Target: nitrite reductase (NADH) small subunit, from Actinomycetes.

Target sequence: MTVLHEPPPAAPPGTPPGEDTAPRWTPVCAYTDLLPERGVCALVGRHQIALFRTFDGELFAIGNHDPFSGAQVLSRGIVGTRGGSPVVISPMHRQTFSLATGACLDDPAVAVPTYPVRLSGGAVEVGAP

Starting minibinder sequence: SKNELHKIVIQAKNGQKVIAPVNALVTDEELLNAVQALYGIADTEEEFKKLAKEMKKELKKISPELAERFEKIFEKYMKKLEKERKKAQQ

Predicted starting complex, target first:
């Protein structure tokens, strides 16, 4: 399993429960700026987010880091479907990731992060801690 | 006038875009994040350098100091890429 910089650290002992990790919604673009089936790379804080609009108009946001190549390229991936679910195929090594869950379909031990995404007044907003 | 505002959009020749809200371009970590994103959408090193110049130009409109910090981070990143290229040739 691979994350952008390193696996998320285990919470240190004594980390206060309920510390403020509510997503901060960042407007990224207009909904109409997104081409169906084509990703963009959105910078939200220190996160690089691959943002997709599917053929059906749904919005998905995943990490842009491809854990197999180490490159920030998932926004360049090819959007498709597997089993009726939306996926993206990495341009580097052709592994396939679920847009809904971030799971790698080719290796169940690997996943990319997902981010909440919403449409607010015509703007696409992405939530990140 | 354009729909501003608070973001920088950089587009590569292949049509890929980086969208960077200005509030995500404050710290050195965030500026490095931007450099890495530009590298990810470029098809060639020449294009990467061109996109970085575009980003620096946009950042200079916000703050000359921010643009200077970005340039230093970009130059450090280029040196890292050259070291990695030489190591891969061994």
């Amino acid at each position: 399993m691979t994350v952008l910089h390193e696996p998320p650290p285990a919470a240190p002992p004594g980390t206060p429960p309920g510390e403020d990790t509510a997503p901060r919604w960042t407007p990224v673009c207009a909904y109409t700026d997104l081409l169906p089936e084509r990703g963009v790379c959105a910078l939200v804080g220190r996160h690089q987010i691959a943002l997709f609009r599917t053929f059906d108009g749904e919005l998905f946001a995943i990490g842009n880091h491809d854990p197999f190549s180490g490159a920030q390229v998932l926004s360049r991936g090819i959007v498709g479907t597997r089993g009726g679910s939306p996926v993206v195929i990495s341009p580097m090594h052709r592994q396939t990731f679920s847009l809904a869950t971030g799971a790698c379909l080719d290796d169940p031990a690997v996943a990319v992060p997902t981010y909440p995404v919403r449409l607010s007044g015509g703007a696409v907003e992405v939530g990140a801690p | 006038s354009k729909n501003e505002l608070h973001k920088i959009v950089i587009q590569a020749k292949n049509g890929q875009k980086v969208i960077a809200p200005v509030n995500a371009l404050v710290t050195d970590e965030e500026l490095l994040n931007a450099v890495q994103a530009l590298y990810g959408i470029a098809d060639t090193e020449e294009e990467f350098k061109k996109l970085a110049k575009e980003m620096k130009k946009e950042l200079k409109k916000i703050s000359p100091e921010l643009a200077e910090r970005f340039e230093k981070i970009f130059e450090k990143y280029m040196k890292k890429l050259e070291k990695e290229r030489k190591k891969a040739q061994q």

All structures and binding changes described here were predicted by computer, and none was measured experimentally.

## Variant 1

The starting design, the first template, received p.Lys17Ile, p.Ile19Pro and p.Gln36Glu. Binder strand residues Lys17 and Ile19 had paired with the target backbone at Cys41, Ile19 also at Leu43, while helical Gln36 grazed target Gln48 and Gln72. The variant was predicted to bind far less strongly than the template. No reliable pose emerged. Proline lacks a backbone amide hydrogen and may have broken the strand pairing, although its effect was not isolated.

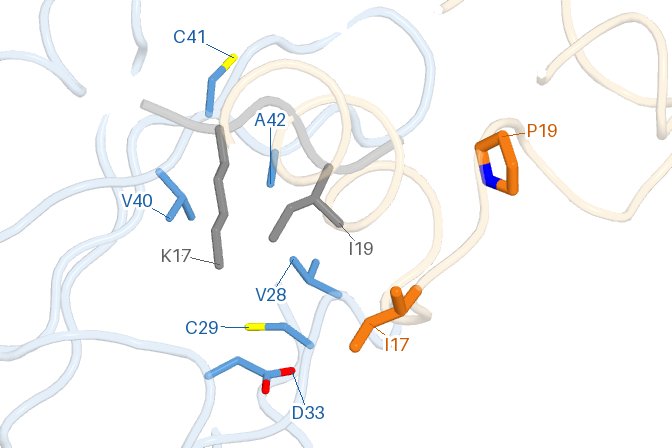
Mutations p.Ile19Pro and p.Lys17Ile laid onto the template's pose near target Val40 and Cys41, with old side chains gray, new ones orange and target residues blue. Each close-up shows one of several predicted models, with close polar atoms joined by dashes; some don't hold up in repeat predictions, and the text doesn't count them.

## Variant 2

Mutation p.Asn14Leu changed a loop residue that brushed target Arg38 and Arg76, and p.Glu29Leu a helix residue resting on target Arg46. Afterwards, the modelled binder held on far more loosely than the template. It could not be placed with confidence, but leucines plausibly made poor neighbours for these charged arginines.

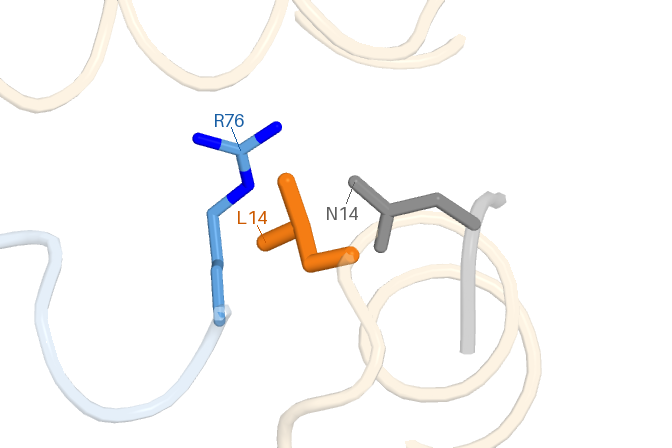
Mutation p.Asn14Leu beside target Arg76.

## Variant 3

This variant combined p.Lys17Ile, p.Leu25Ser and p.Gln36Asn. Binder Lys17 had lain against target Val40, whereas Leu25 and Gln36 made only glancing contacts. The predicted interaction kept about the strength of the template, which stayed in place. The pose shifted: binder Ile17 met target Leu43, and binder Gln16 took over the contacts with target Val40 and Cys41, perhaps compensating for the move.

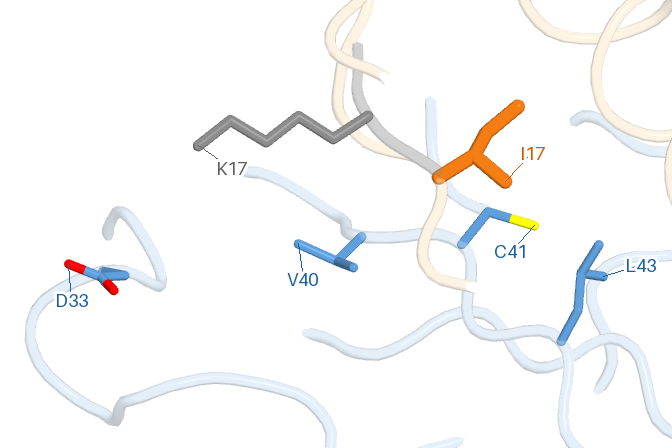
Mutation p.Lys17Ile with target Val40, Cys41 and Leu43.

## Variant 4

Mutations p.Leu25Lys, p.Gln36Glu and p.Leu66Pro came together. Binder Leu25 had skimmed target Leu43, Gln36 had skimmed target Gln48 and Gln72, and Leu66 had no lasting contact. The variant was predicted to bind more tightly and became the template.

Binder Glu36 hydrogen-bonded to target Gln48, while binder Asn33 lost one such bond. Lys25 and Pro66 stayed off the interface, but binder Pro21 gained packing against target Val28, and Ala37 against target Leu43. A carboxylate is a good acceptor for a glutamine amide, which may have helped, though no mutation could be credited alone.

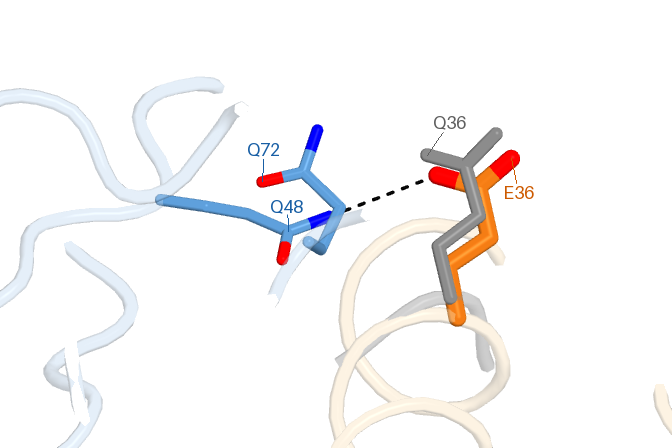
Mutation p.Gln36Glu with target Gln48 and Gln72.

## Variant 5

The changes were p.Lys7Gln and p.Gln89Asn. Lys7, on the binder's first strand, had formed a salt bridge with target Asp33, and Gln89 lay off the interface. The computed verdict was roughly neutral for binding, and the template was kept. Binder Gln7 only grazed target Pro27 and Val28, suggesting that the salt bridge had contributed little.

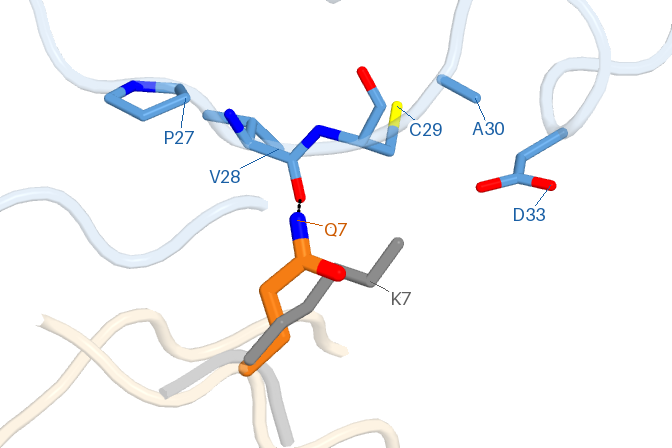
Mutation p.Lys7Gln with target Pro27, Val28 and Asp33.

## Variant 6

Here p.Asn14Glu and p.Lys17Ile accompanied p.Glu30Tyr. Binder Asn14 had brushed target Arg38 and Arg76, Lys17 had engaged target Val40 and Cys41, and helical Glu30 had rested on target Gly45. Predicted binding was far weaker than the template's.

Ile17 preserved the strand contacts, but Tyr30 hardly reached the target and binder Glu36 lost its bond to target Gln48. The aromatic ring may have fitted poorly beside the Gly45 loop, although the other mutations could have contributed.

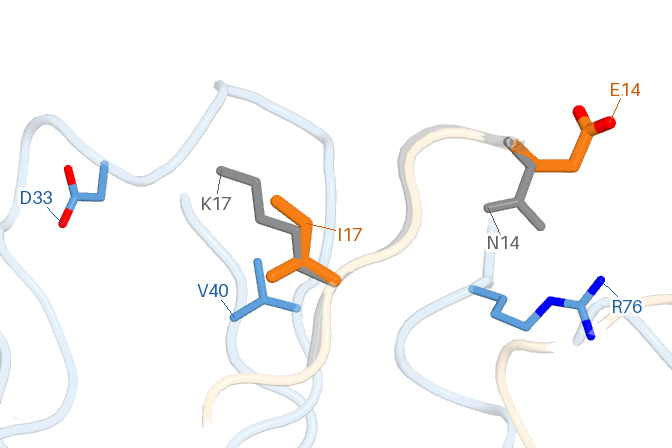
Mutations p.Lys17Ile and p.Asn14Glu with target Asp33, Val40 and Arg76.

## Variant 7

The template received p.Pro21Ile and p.Ala24Glu. Pro21, on the binder's pairing strand, had touched target Thr26 and Val28, while loop residue Ala24 had no steady partner. After these mutations, the binder was expected to hold on more tightly, and it became the template.

Ile21 nestled against target Thr26 and Val44 and added a backbone hydrogen bond with target Leu43. Binder Lys7 traded its salt bridge for a bond to the backbone of target Val28. Replacing proline frees a backbone amide, so longer strand pairing was the likely benefit, though p.Ala24Glu was not tested separately.

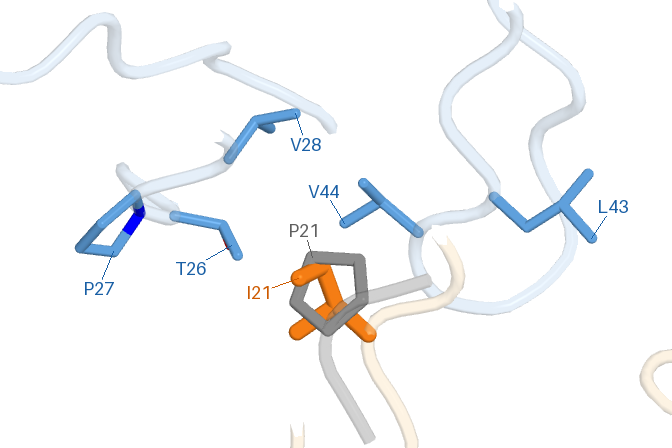
Mutation p.Pro21Ile with target Thr26, Leu43 and Val44.

## Variant 8

Mutations p.Gly40His and p.Asp43Phe altered two binder residues that held target Arg76, Gly40 through its backbone and Asp43 through a salt bridge. The modelled interaction stayed about as strong as the template's, and neither mutation was carried forward. His40 retained the backbone bond and reached target Ala71, Gln72 and Val73, whereas Phe43 found no partner. The added packing may have offset the lost charge pair.

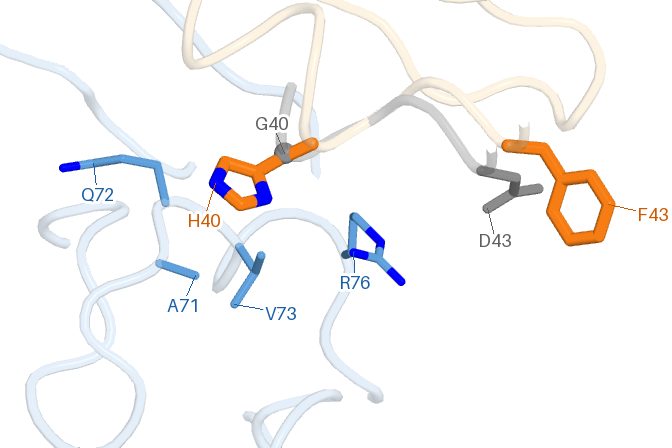
Mutations p.Gly40His and p.Asp43Phe with target Ala71, Gln72, Val73 and Arg76.

## Variant 9

This variant carried p.Ile19Leu, p.Glu36Ala and p.Gly40Asn. The original binder residues had contacted target Val28, Gln48 and Arg76, respectively. It was predicted to bind less tightly than the template.

Leu19 stayed paired but leaned on target Cys29 and Val40, and Asn40 added a bond to the backbone of target Gln72. Binder Ala36 made no contact, and Asn33 also let go of target Gln48. Losing these polar contacts may have outweighed the gains.

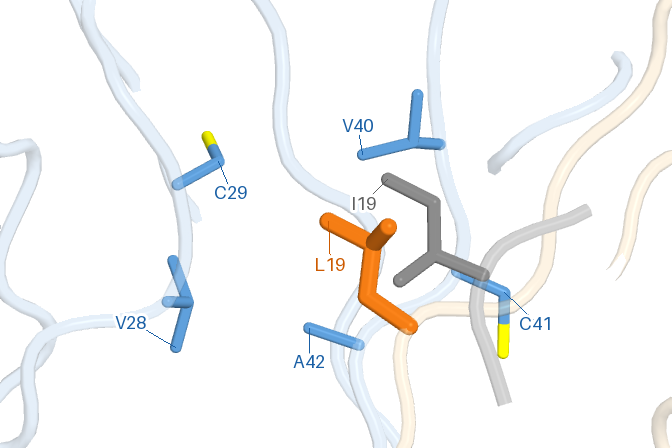
Mutation p.Ile19Leu with target Val28, Cys29 and Val40.

## Variant 10

Mutations p.Val18Leu and p.Ile19Met changed the middle of the pairing strand, where Val18 had sat against target Cys41 and Leu43, and Ile19 against target Val28. The pair was computed to be destabilizing for binding. Both new residues kept those contacts, and Met19 added target Cys29 and Val40, yet the side chains of binder Asn33 and Glu36 lost their bonds to target Gln48. Longer strand side chains may have nudged the neighbouring helix.

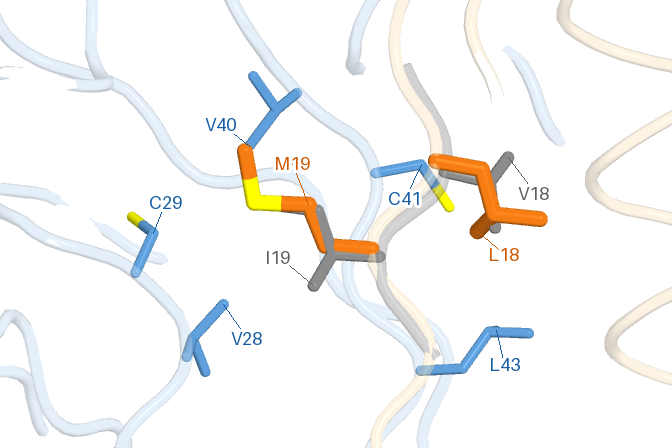
Mutations p.Ile19Met and p.Val18Leu with target Val28, Val40, Cys41 and Leu43.

## Variant 11

Next came p.Val18Phe, at the contact with target Cys41 and Leu43, and p.Asp43Arg, at the salt bridge to target Arg76. In the prediction, the variant bound far less strongly than the template.

Phe18 kept valine's partners, but the salt bridge disappeared, binder Glu36 released target Gln48, and binder Ala37 left target Leu43. Crowding by the ring and repulsion between the arginines were both plausible causes.

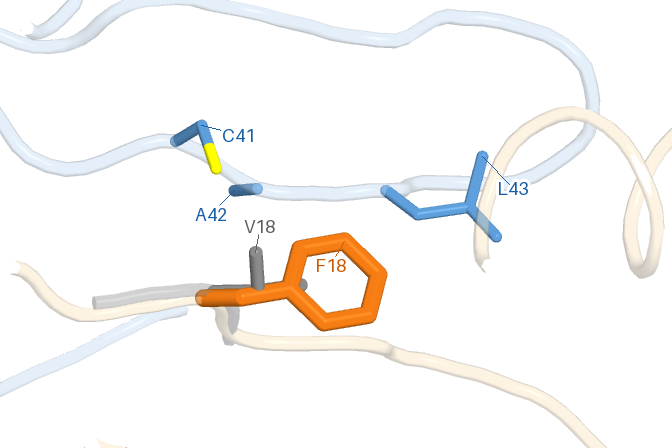
Mutation p.Val18Phe with target Cys41, Ala42 and Leu43.

## Variant 12

Here p.Val18Phe was combined with p.Ala20Thr and p.Glu30Leu. Binder Val18 and Ala20 had both touched target Leu43, and Glu30 target Gly45. With these changes, the binder's predicted hold was far looser than the template's.

Thr20 bonded to the backbone of target Leu43, while binder Ile21 lost its own bond there. Leu30 made only faint contact, and binder Gln16 gained bonds to target Gly39 and Ser75. Extra bulk may have distorted the strand pairing, with the loss of Glu30 another possible cost.

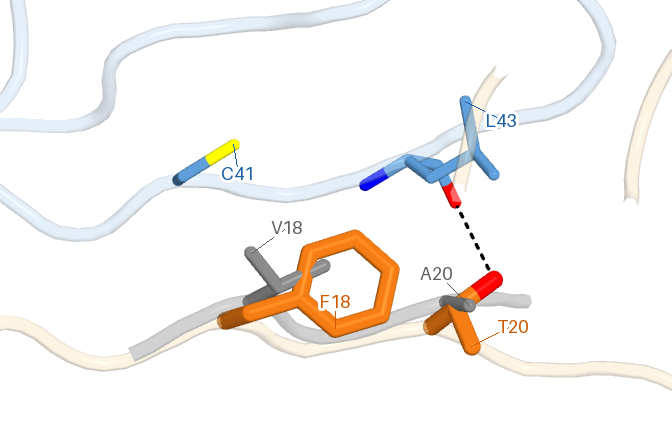
Mutations p.Val18Phe and p.Ala20Thr with target Cys41 and Leu43.

## Variant 13

Mutation p.Leu5Met changed a loop residue without steady target contact, and p.Glu30Lys reversed the charge beside target Gly45. The modelled interaction lost a great deal of strength against the template. Met5 remained unengaged, and Lys30 touched both Gly45 and Leu43 of the target, so the contacts did not explain the drop. Repulsion from nearby target Arg46 was one possibility.

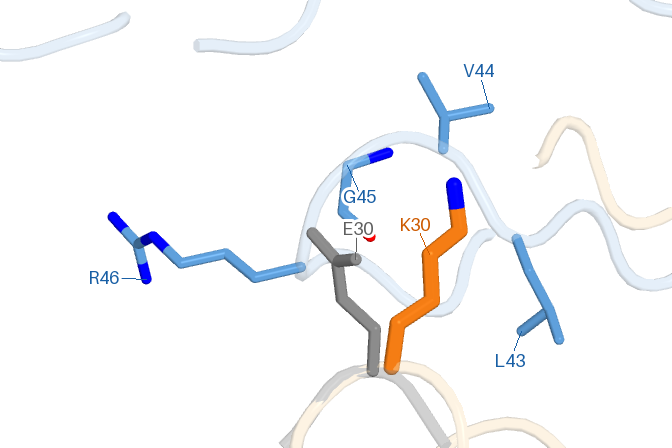
Mutation p.Glu30Lys with target Leu43, Gly45 and Arg46.

## Variant 14

The pairing strand received p.Gln16Leu, p.Val18Ile and p.Ile21Gly. Gln16 had leaned on target Arg76, Val18 on target Cys41 and Leu43, and Ile21 on target Thr26 and Val44. This variant was expected to bind far less tightly than the template.

Leu16 and Ile18 kept the same partners, but Gly21 lost both the packing and the backbone bond to target Leu43. Flexible glycine probably loosened this end of the strand, though its effect was not isolated.

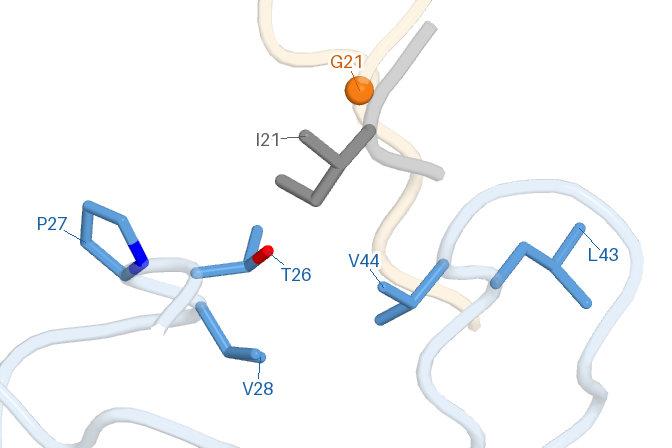
Mutation p.Ile21Gly with target Thr26, Leu43 and Val44.

## Variant 15

The changes were p.Ile21Phe, at the contact with target Thr26 and Val44, and p.Ala34Tyr, at a helix position that just reached target Leu43. The computed verdict was destabilizing for binding. Phe21 kept isoleucine's contacts and added target Val28, while Tyr34 settled against target Leu43. These gains did not account for the result, though the two rings may have been too bulky.

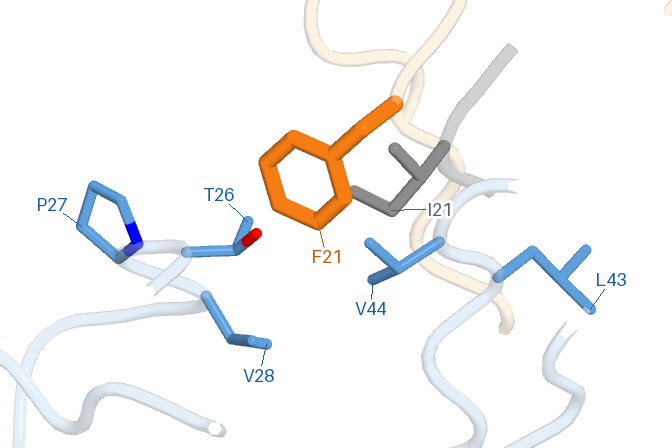
Mutation p.Ile21Phe with target Thr26, Val28 and Val44.

## Variant 16

This variant joined p.Ala20Val with p.Glu36Gly. Binder Ala20 had lain against target Leu43, and Glu36 had bonded to target Gln48. Binding was predicted to be weaker than the template's. Val20 still met Leu43, but Gly36 merely brushed target Gln72. The missing hydrogen bond, glycine's low helix propensity or crowding by valine could each have mattered.

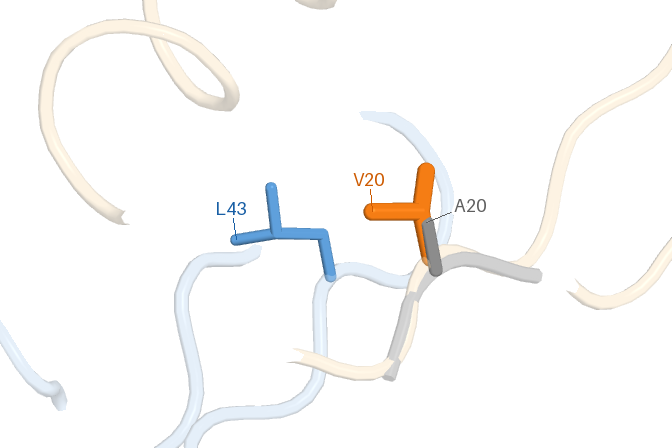
Mutation p.Ala20Val beside target Leu43.

## Variant 17

Mutations p.Glu36Leu and p.Ala37Tyr replaced adjacent helix residues that had contacted target Gln48 and Leu43, respectively. Afterwards, the modelled binder held on far more loosely than the template. Leu36 had no stable partner, while Tyr37 lay against target Cys41 and Gln48 and hydrogen-bonded to target Ser75. The large ring may have wedged the helix away, compounding the loss of the glutamate's bond.

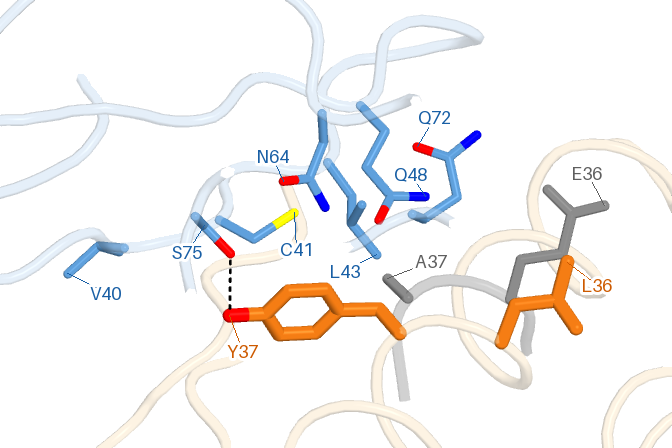
Mutations p.Ala37Tyr and p.Glu36Leu with target Cys41, Leu43, Gln48 and Ser75.

## Final design

The best design was variant 7, carrying p.Pro21Ile, p.Ala24Glu, p.Leu25Lys, p.Gln36Glu and p.Leu66Pro. It was predicted to bind far better than the starting design, with a confidently modelled interface.

Final sequence: SKNELHKIVIQAKNGQKVIAIVNEKVTDEELLNAVEALYGIADTEEEFKKLAKEMKKELKKISPEPAERFEKIFEKYMKKLEKERKKAQQ

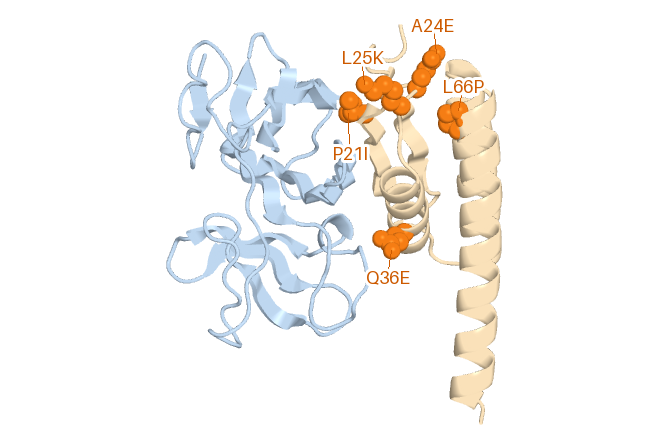
The final complex, with the target pale blue, the binder pale orange and side chains that differ from the start as orange spheres.

## What the predictions favored

The predictions favored a binder strand whose positions 17, 19 and 21 paired with the target backbone at Cys41 and Leu43. Modest hydrophobic side chains suited it: Val18 and Ala20 against target Leu43, Ile19 against target Val28, and Ile21 against target Thr26 and Val44. On the binder helix, they favored Glu30 beside target Gly45, polar Asn33 and Glu36 bonding to target Gln48, and a small Ala37. The salt bridges from binder positions 7 and 43 appeared replaceable.

Because mutations always came in groups, the things to avoid remained inferences: proline or glycine in the pairing strand, larger residues at binder positions 18, 20 and 37, and replacement of Glu30 or Glu36. Extra contacts from bulky side chains did not by themselves bring stronger predicted binding.